Target, bacterial 2-hydroxychromene-2-carboxylate isomerase: MISKVEFHFDFGSPNAYLCHRVLPDISSRTQTEIRYVPILLGGIFKATNNRSPMEQYANVRNKKEYLAEETQRFLSRHNITDFKRNPHFPVNTLMAMRGAVFAMKNSWAQTYTDIMYQAMWEEERNIANLETFRSILENADLPALEIIEACNDPEIKKSLIESSMNSVERGNFGSPTFFAGDAMFFGKDSLEDFERQLISQATAV

Starting binder, a nanobody (VHH): QLQLVESGGGLVQAGGSMRLSCAASRNIEYDSVGWHRQAPGKQRELVAKILFDLKLYADSVKGRFTISRDNTKNTVYLQMNSLKVEDTAVYYCAAKDLKTMKEYWGQGTQVTVSS

Here is the predicted structure of the unmutated complex.
């Protein structure tokens, strides 16, 4: 039987958004369900002495231009036409990630995840703003007041911290990150290796 | 390669306070460090865990216990307030070395809360 397969994500990562757009195809090709695990990227960065790519490469000449070219190749390869940088960046995603923890307990988890990623990386929205967050949820026919109340629930807050700590304890240092059992894959550039791992696990007897 | 030594345990009256210390043999700033406890005849349970500035508490101690770290002393503390008889246990410090993924445990310190 196939080991547990997980995607550790924070809506604040554009590379995690790009992976989110591709994962349905990977899931279909491998006949494997990928479990979405909300994590707090800022906390993981602090716990591992890591920094965002923007901060890490700020003083590396030409690197930003190459990363932009690399992103364009990914978009073209996967026929993604609606990706936009967010003019509100950096956006505090804490409320949205707490909402994701709550959403994972409900049948509308995929809808919530889709609309938050769309708002952040396709629609240039400030999902840290409470009125905006509520409007996004209402327009998607999600239970906005219940979700907002869950973001203040101590058990939801604790669960997000716990998943973030567990992610680091398994070797994570950022997002997007994938696990296939004990095997870890970091970044959008690891998606092909991740898919190969899933195929290998499915054919192992 | 990582040694953990607990101290600060002993006898305390219910409602009292106590501070446990876990001294590490090296810098533990980026390690996952926690306190566990085991009451007689019970399974060892997590009490509190700290990873950088992330803190996690068992429901039974939330609001009464505080975990903290002093990196200049390579020490993690557990401040225990409003102690109850049911807090009586051997308290163990544990750390996970995130470079090697190995876990290390201290010898434990007895905490006894009298009514």
């Amino acid at each position: 039987m196939i080991s547990k397969v997980e995607f550790h994500f924070d809506f604040g990562s554009p590379n995690a958004y790009l992976c989110h757009r591709v994962l349905p195809d990977i899931s279909s090709r491998t006949q494997t369900e990928i479990r979405y695990v909300p994590i707090l990227l800022g906390g993981i960065f602090k716990a591992t002495n890591n920094r965002s790519p923007m901060e890490q490469y700020a003083n590396v000449r030409n690197k930003k231009e190459y990363l932009a070219e690399e992103t364009q190749r990914f978009l073209s390869r996967h026929n993604i036409t609606d990706f936009k940088r967010n003019p509100h960046f950096p956006v505090n995603t804490l409320m949205a990630m707490r909402g994701a923890v709550f959403a994972m307990k409900n049948s509308w988890a995929q809808t919530y995840t889709d609309i938050m990623y769309q708002a952040m990386w396709e629609e240039e929205r400030n999902i840290a703003n409470l009125e905006t967050f509520r409007s996004i949820l209402e327009n998607a026919d999600l239970p906005a007041l219940e979700i907002i109340e869950a973001c203040n629930d101590p058990e939801i807050k604790k669960s997000l911290i716990e998943s973030s700590m567990n992610s680091v304890e398994r070797g994570n240092f950022g997002s997007p990150t994938f696990f296939a059992g004990d095997a870890m894959f970091f970044g959008k550039d690891s998606l092909e290796d991740f898919e190969r791992q899933l195929i290998s696990q499915a054919t192992a007897v | 390669q990582l040694q953990l030594v607990e101290s600060g345990g002993g006898l305390v009256q219910a409602g009292g306070s106590m501070r446990l210390s876990c001294a590490a043999s090296r810098n533990i700033e980026y390690d996952s460090v926690g306190w566990h406890r085991q009451a007689p005849g019970k399974q060892r349970e997590l009490v509190a865990k700290i990873l950088f500035d992330l803190k996690l508490y068992a429901d039974s101690v939330k609001g009464r216990f505080t975990i903290s770290r002093d990196n200049t002393k390579n020490t993690v503390y557990l401040q225990m307030n409003s102690l109850k008889v049911e807090d009586t246990a051997v308290y163990y410090c544990a750390a996970k070395d995130l470079k090697t993924m190995k876990e290390y445990w201290g010898q434990g310190t007895q905490v006894t809360v009298s009514s």

The site spans two mostly helical stretches of the target, Gly43 to Asn49 and Pro154 to Glu169. Ala47, Ile161, Met165 and Val168 offer nonpolar surface, while Lys46, Lys158 and several glutamates supply charge. The binder meets it mainly through CDR2. Numbering is sequential along each chain and follows no antibody scheme. All structures and binding changes come from computational modelling, and none is measured. Each round is compared with the reference, the best design up to that point.

Round 1 makes the replacement p.Ser32Leu in CDR1, where the serine hydrogen-bonds to target Glu169. The variant ranks higher and becomes the reference. Leu32 rests against Glu169 without that bond, the salt bridge to Glu169 passes from binder Lys49 to Lys96, and binder Leu56 reaches target Ile161. The larger, nonpolar side chain may help by settling its neighbours into this arrangement.

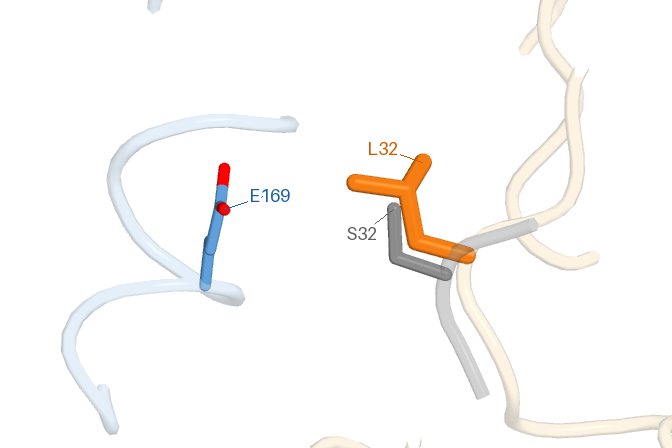
p.Ser32Leu beside target Glu169, with the old side chain gray, the new one orange and the target blue. In every panel, a dashed line is a polar contact in that particular model; a bond that most other predictions lack is treated as absent in the text.

Round 2 applies p.Tyr30Gln/p.Lys49Phe/p.Lys96His, one replacement in each CDR. Tyr30 lies against target Ala47 and Asn49, Lys49 touches target Met165, and Lys96 pairs with target Glu169. Predicted affinity is much lower, and the reference stands. The variant cannot be placed reliably, so losing the ring or the salt bridge is only a possible cause.

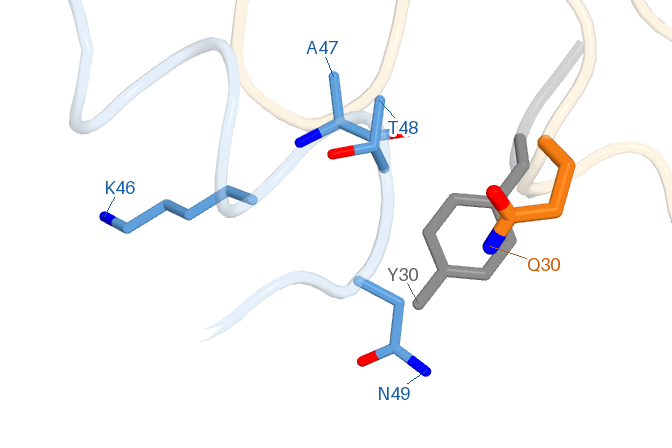
p.Tyr30Gln, overlaid on the earlier pose, with target Lys46, Ala47, Thr48 and Asn49.

In round 3, p.Asp53Gly replaces a CDR2 aspartate that forms a salt bridge with target Lys46. It is predicted to destabilize the complex greatly and is dropped. No dependable pose emerges. Glycine leaves no side chain to meet Lys46 and may also loosen the loop, so the result need not reflect charge.

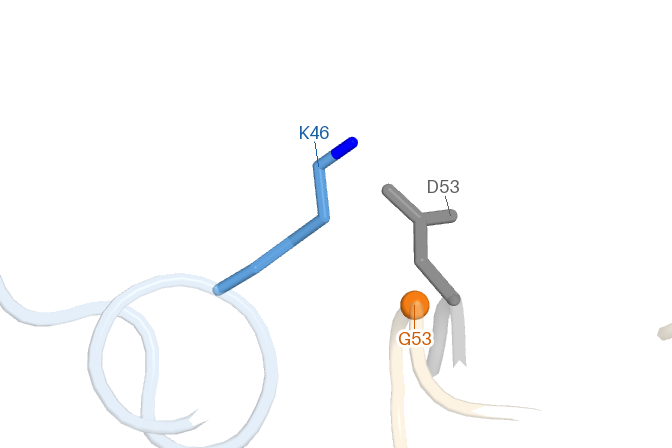
p.Asp53Gly beside target Lys46.

Round 4 combines p.Tyr30Leu/p.Leu56Val. Tyr30 covers target Ala47 and Asn49, and Leu56 in CDR2 sits among target Lys158, Ile161, Glu162 and Met165. The pair ranks far lower and is not kept. Its binding mode is uncertain. Both new side chains are nonpolar but smaller, and either might fall short of the surface its predecessor covers.

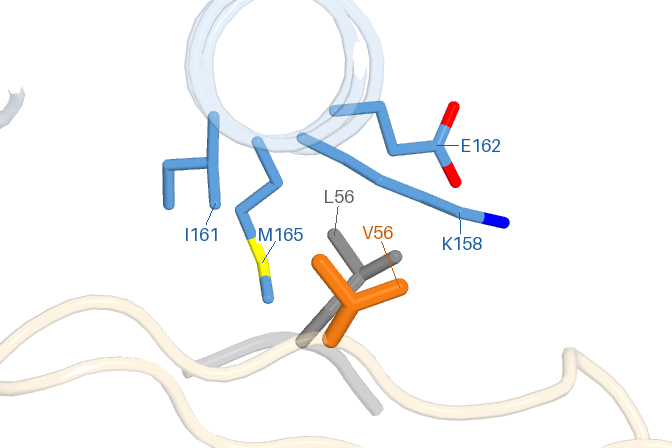
p.Leu56Val with target Lys158, Ile161, Glu162 and Met165.

Round 5 introduces p.Lys49Val/p.Phe52His/p.Leu98Val. In CDR2, Lys49 contacts target Met165 and Phe52 leans on target Lys46 and Ala47; in CDR3, Leu98 touches target Glu169. This is a poorer predicted binder, leaving the reference unchanged. It adopts another pose, in which Val49 meets target Lys158, His52 has no stable partner, and Val98 touches target Met165 and makes a backbone hydrogen bond to target Asn166. These contacts apparently do not make up for the original fit.

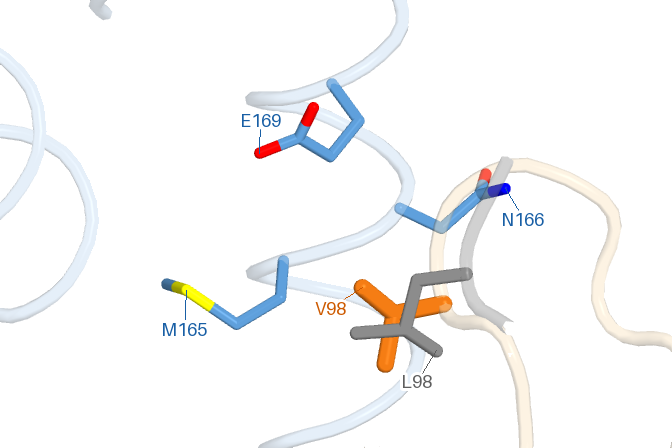
p.Leu98Val with target Met165, Asn166 and Glu169, the old binder overlaid on the new pose.

Round 6 alters CDR2 with p.Asp53Asn/p.Lys55Trp/p.Leu56Tyr. Asp53 pairs with target Lys46, Lys55 grazes target Ile161, and Leu56 lies along the target helix from Lys158 to Met165. Predicted affinity is far lower, and the set is discarded. Without a credible pose, contacts cannot explain this, although two bulky aromatic side chains could crowd the helix.

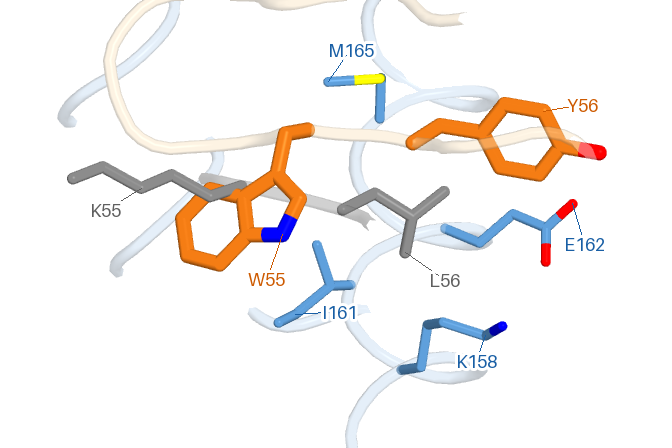
p.Lys55Trp/p.Leu56Tyr with target Lys158, Ile161, Glu162 and Met165.

Round 7 applies p.Asp31Ala/p.Phe52Gly. Asp31 in CDR1 has no consistent target contact, whereas Phe52 rests on target Lys46 and Ala47. The pair is predicted to stabilize the complex greatly and is carried forward. Ala31 also lacks a partner and Gly52 only brushes the target, but binder Asp53 now packs against Lys46 and binder Leu54 reaches target Gly43. Binder Lys96 loses its packing against target Glu169 while keeping the salt bridge. Removing the ring may let CDR2 seat more closely, though neither replacement is tested alone.

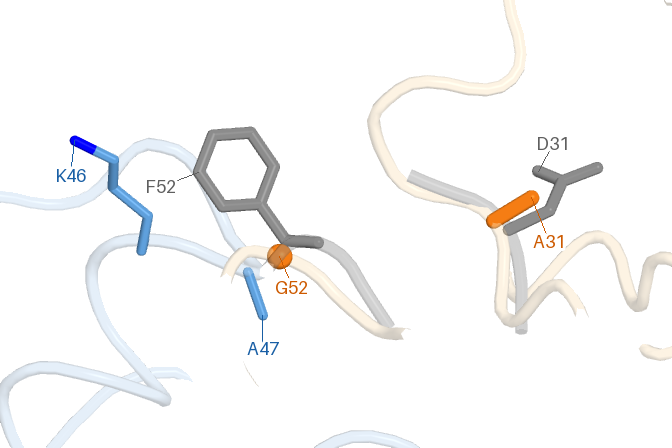
p.Asp31Ala/p.Phe52Gly with target Lys46 and Ala47.

In round 8, p.Thr100Ile changes a CDR3 residue with no lasting target contact. The ranking is essentially unchanged, and threonine stays. Isoleucine finds no partner either, so its added nonpolar surface probably goes unused.

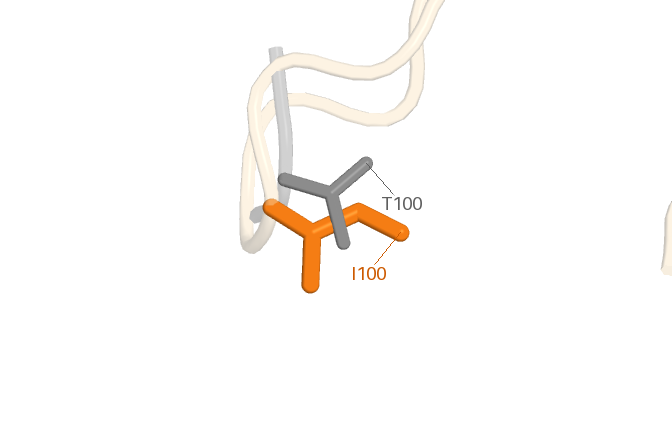
p.Thr100Ile, with no target residue near enough to draw.

Round 9 tests p.Leu32Asn in CDR1, where the leucine now only skims target Glu169. The variant is a much poorer predicted binder, so leucine is retained. Asn32 hydrogen-bonds to Glu169, and the salt bridge from binder Lys96 disappears. Serine shows the same pattern in the starting design, suggesting that a polar side chain here competes with Lys96 for the glutamate. An added hydrogen bond can thus accompany a net loss.

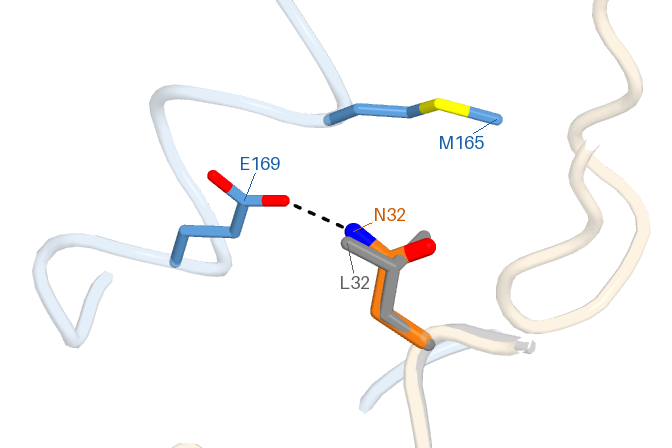
p.Leu32Asn with target Met165 and Glu169.

Round 10 brings p.Lys96Arg/p.Met101Ser into CDR3. Lys96 forms the salt bridge to target Glu169, which Met101 lightly touches. The pair ranks lower and is set aside. Arg96 preserves the bridge, while Ser101 makes no steady contact. The cost may lie in arginine's different geometry or in the loss of methionine's bulk.

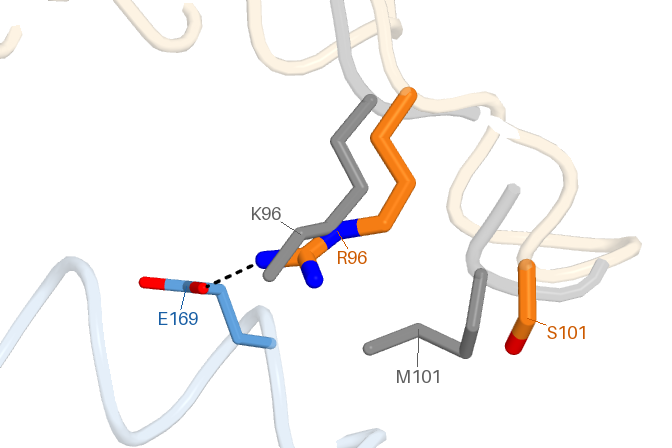
p.Lys96Arg/p.Met101Ser with target Glu169.

Round 11 combines p.Ala31Asp/p.Leu54Met/p.Lys55Val. Ala31 has no regular partner; in CDR2, Leu54 contacts target Gly43, Ile161, Ser164 and Met165, and Lys55 grazes Ile161 and Met165. Predicted affinity is higher, and all three enter the reference. Each new residue has the same partners as the old, or still none, so the contacts do not explain the gain. Flexible, unbranched methionine may fit better between the two target stretches, but its share is not isolated.

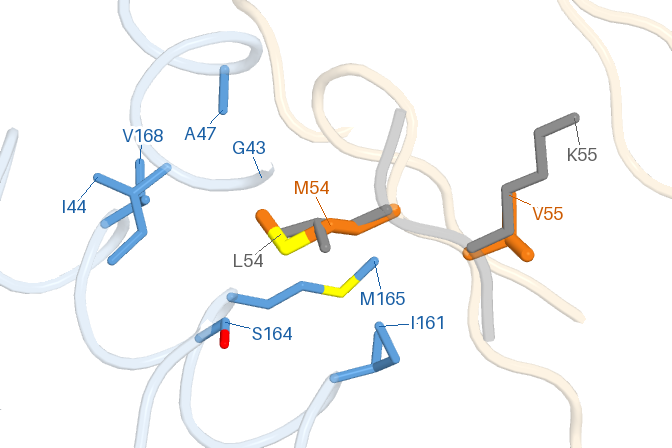
p.Leu54Met/p.Lys55Val with target residues including Gly43, Ile161, Ser164 and Met165.

Round 12 makes p.Asp53Asn alone, where the aspartate now lies against target Lys46 without a salt bridge. Predicted affinity is about the same, and the reference keeps aspartate. Asn53 packs in the same way, implying that in this background a side chain of similar shape suffices without the charge.

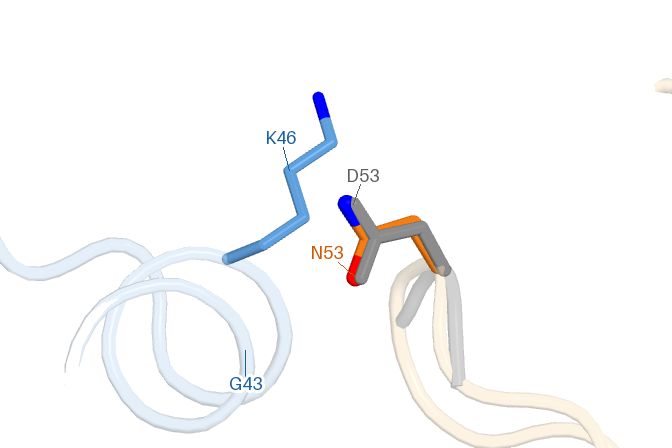
p.Asp53Asn with target Gly43 and Lys46.

Round 13 applies p.Lys49Arg/p.Leu51Lys/p.Met54Gln in CDR2. All three old residues touch target Met165; Leu51 also meets target Ala47 and Val168, and Met54 target Gly43, Ile161 and Ser164. The variant ranks far lower and is not adopted. It is modelled on another surface, where Arg49 pairs with target Asp82, Glu122 and Glu123, Lys51 bonds to target Gln118 and Glu123, and Gln54 to target Glu123 and Arg125. Charged and polar groups at 51 and 54 probably suit the original nonpolar patch poorly.

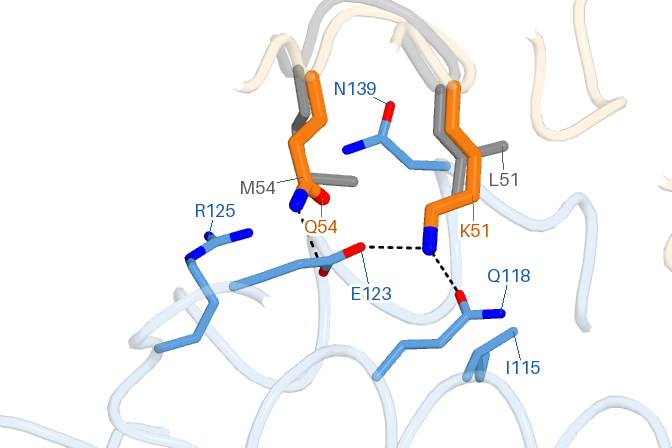
p.Leu51Lys/p.Met54Gln with target Ile115, Gln118, Glu123, Arg125 and Asn139, the old binder overlaid on the new pose.

Round 14 introduces p.Leu51Phe/p.Gly52Trp/p.Met54Ser in the same loop. Leu51 and Met54 cover the patch around target Met165, and Gly52 skims target Lys46 and Ala47. The set is predicted to destabilize the complex severely, and the reference holds. No pose is well defined. Rings at 51 and 52 could obstruct the loop's approach, and serine could leave a gap at 54.

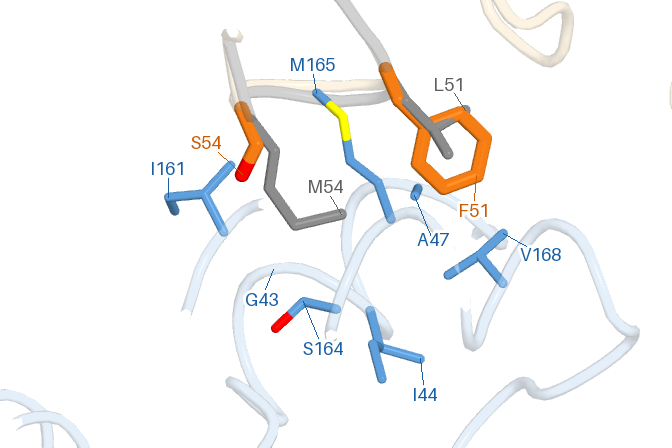
p.Leu51Phe/p.Met54Ser, overlaid on the earlier pose, with target residues including Gly43, Ala47, Met165 and Val168.

In round 15, p.Tyr30Arg replaces the CDR1 ring lying across target Ala47, Thr48 and Asn49. The result is a poorer predicted binder, and tyrosine remains. Arg30 keeps only the Asn49 contact, presumably because a flexible, charged chain covers this surface less well than a flat ring.

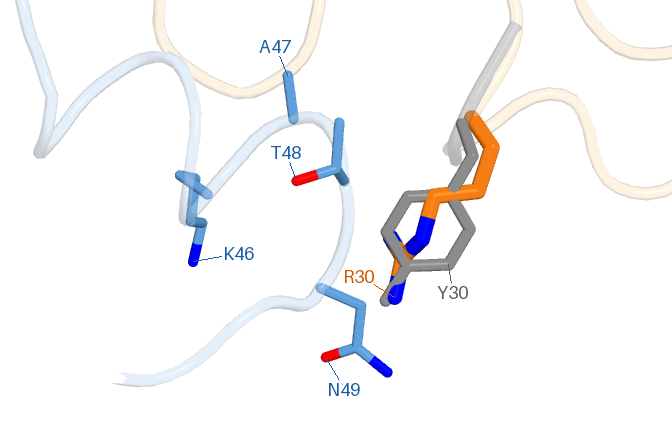
p.Tyr30Arg with target Lys46, Ala47, Thr48 and Asn49.

The best design is the reference from round 11. With position 31 back to aspartate, it differs from the start by p.Ser32Leu/p.Phe52Gly/p.Leu54Met/p.Lys55Val. It ranks far higher than the start, and its interface is predicted with confidence.

Final binder: QLQLVESGGGLVQAGGSMRLSCAASRNIEYDLVGWHRQAPGKQRELVAKILGDMVLYADSVKGRFTISRDNTKNTVYLQMNSLKVEDTAVYYCAAKDLKTMKEYWGQGTQVTVSS

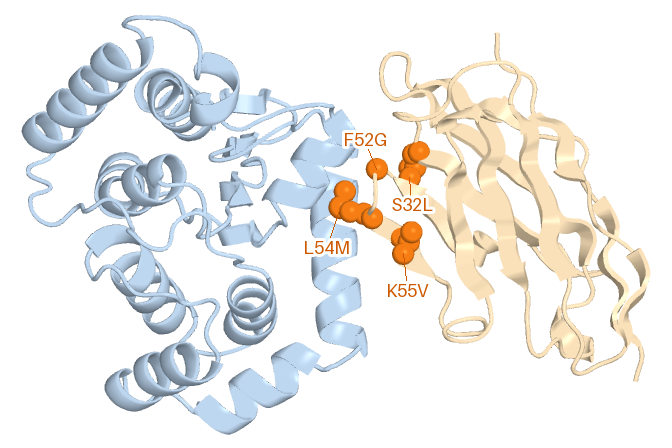
The final complex, with the target pale blue, the binder pale orange and side chains that differ from the start as orange spheres.

The predictions favor a binder whose CDR2 lays medium-sized nonpolar side chains, Leu51, Met54 and Leu56, around target Met165, with binder Lys49 alongside. They favor glycine at 52 and aspartate or asparagine at 53, facing target Lys46. Around this core, Tyr30 covers target Ala47 to Asn49, nonpolar Leu32 accompanies the salt bridge from Lys96 to target Glu169, and framework Asp59, never varied, pairs with target Lys158. Single replacements argue against arginine at 30, small polar residues at 32 and glycine at 53. Combined replacements argue, less specifically, against polar groups at 51 and 54, aromatic bulk in CDR2 and a shorter side chain at 56.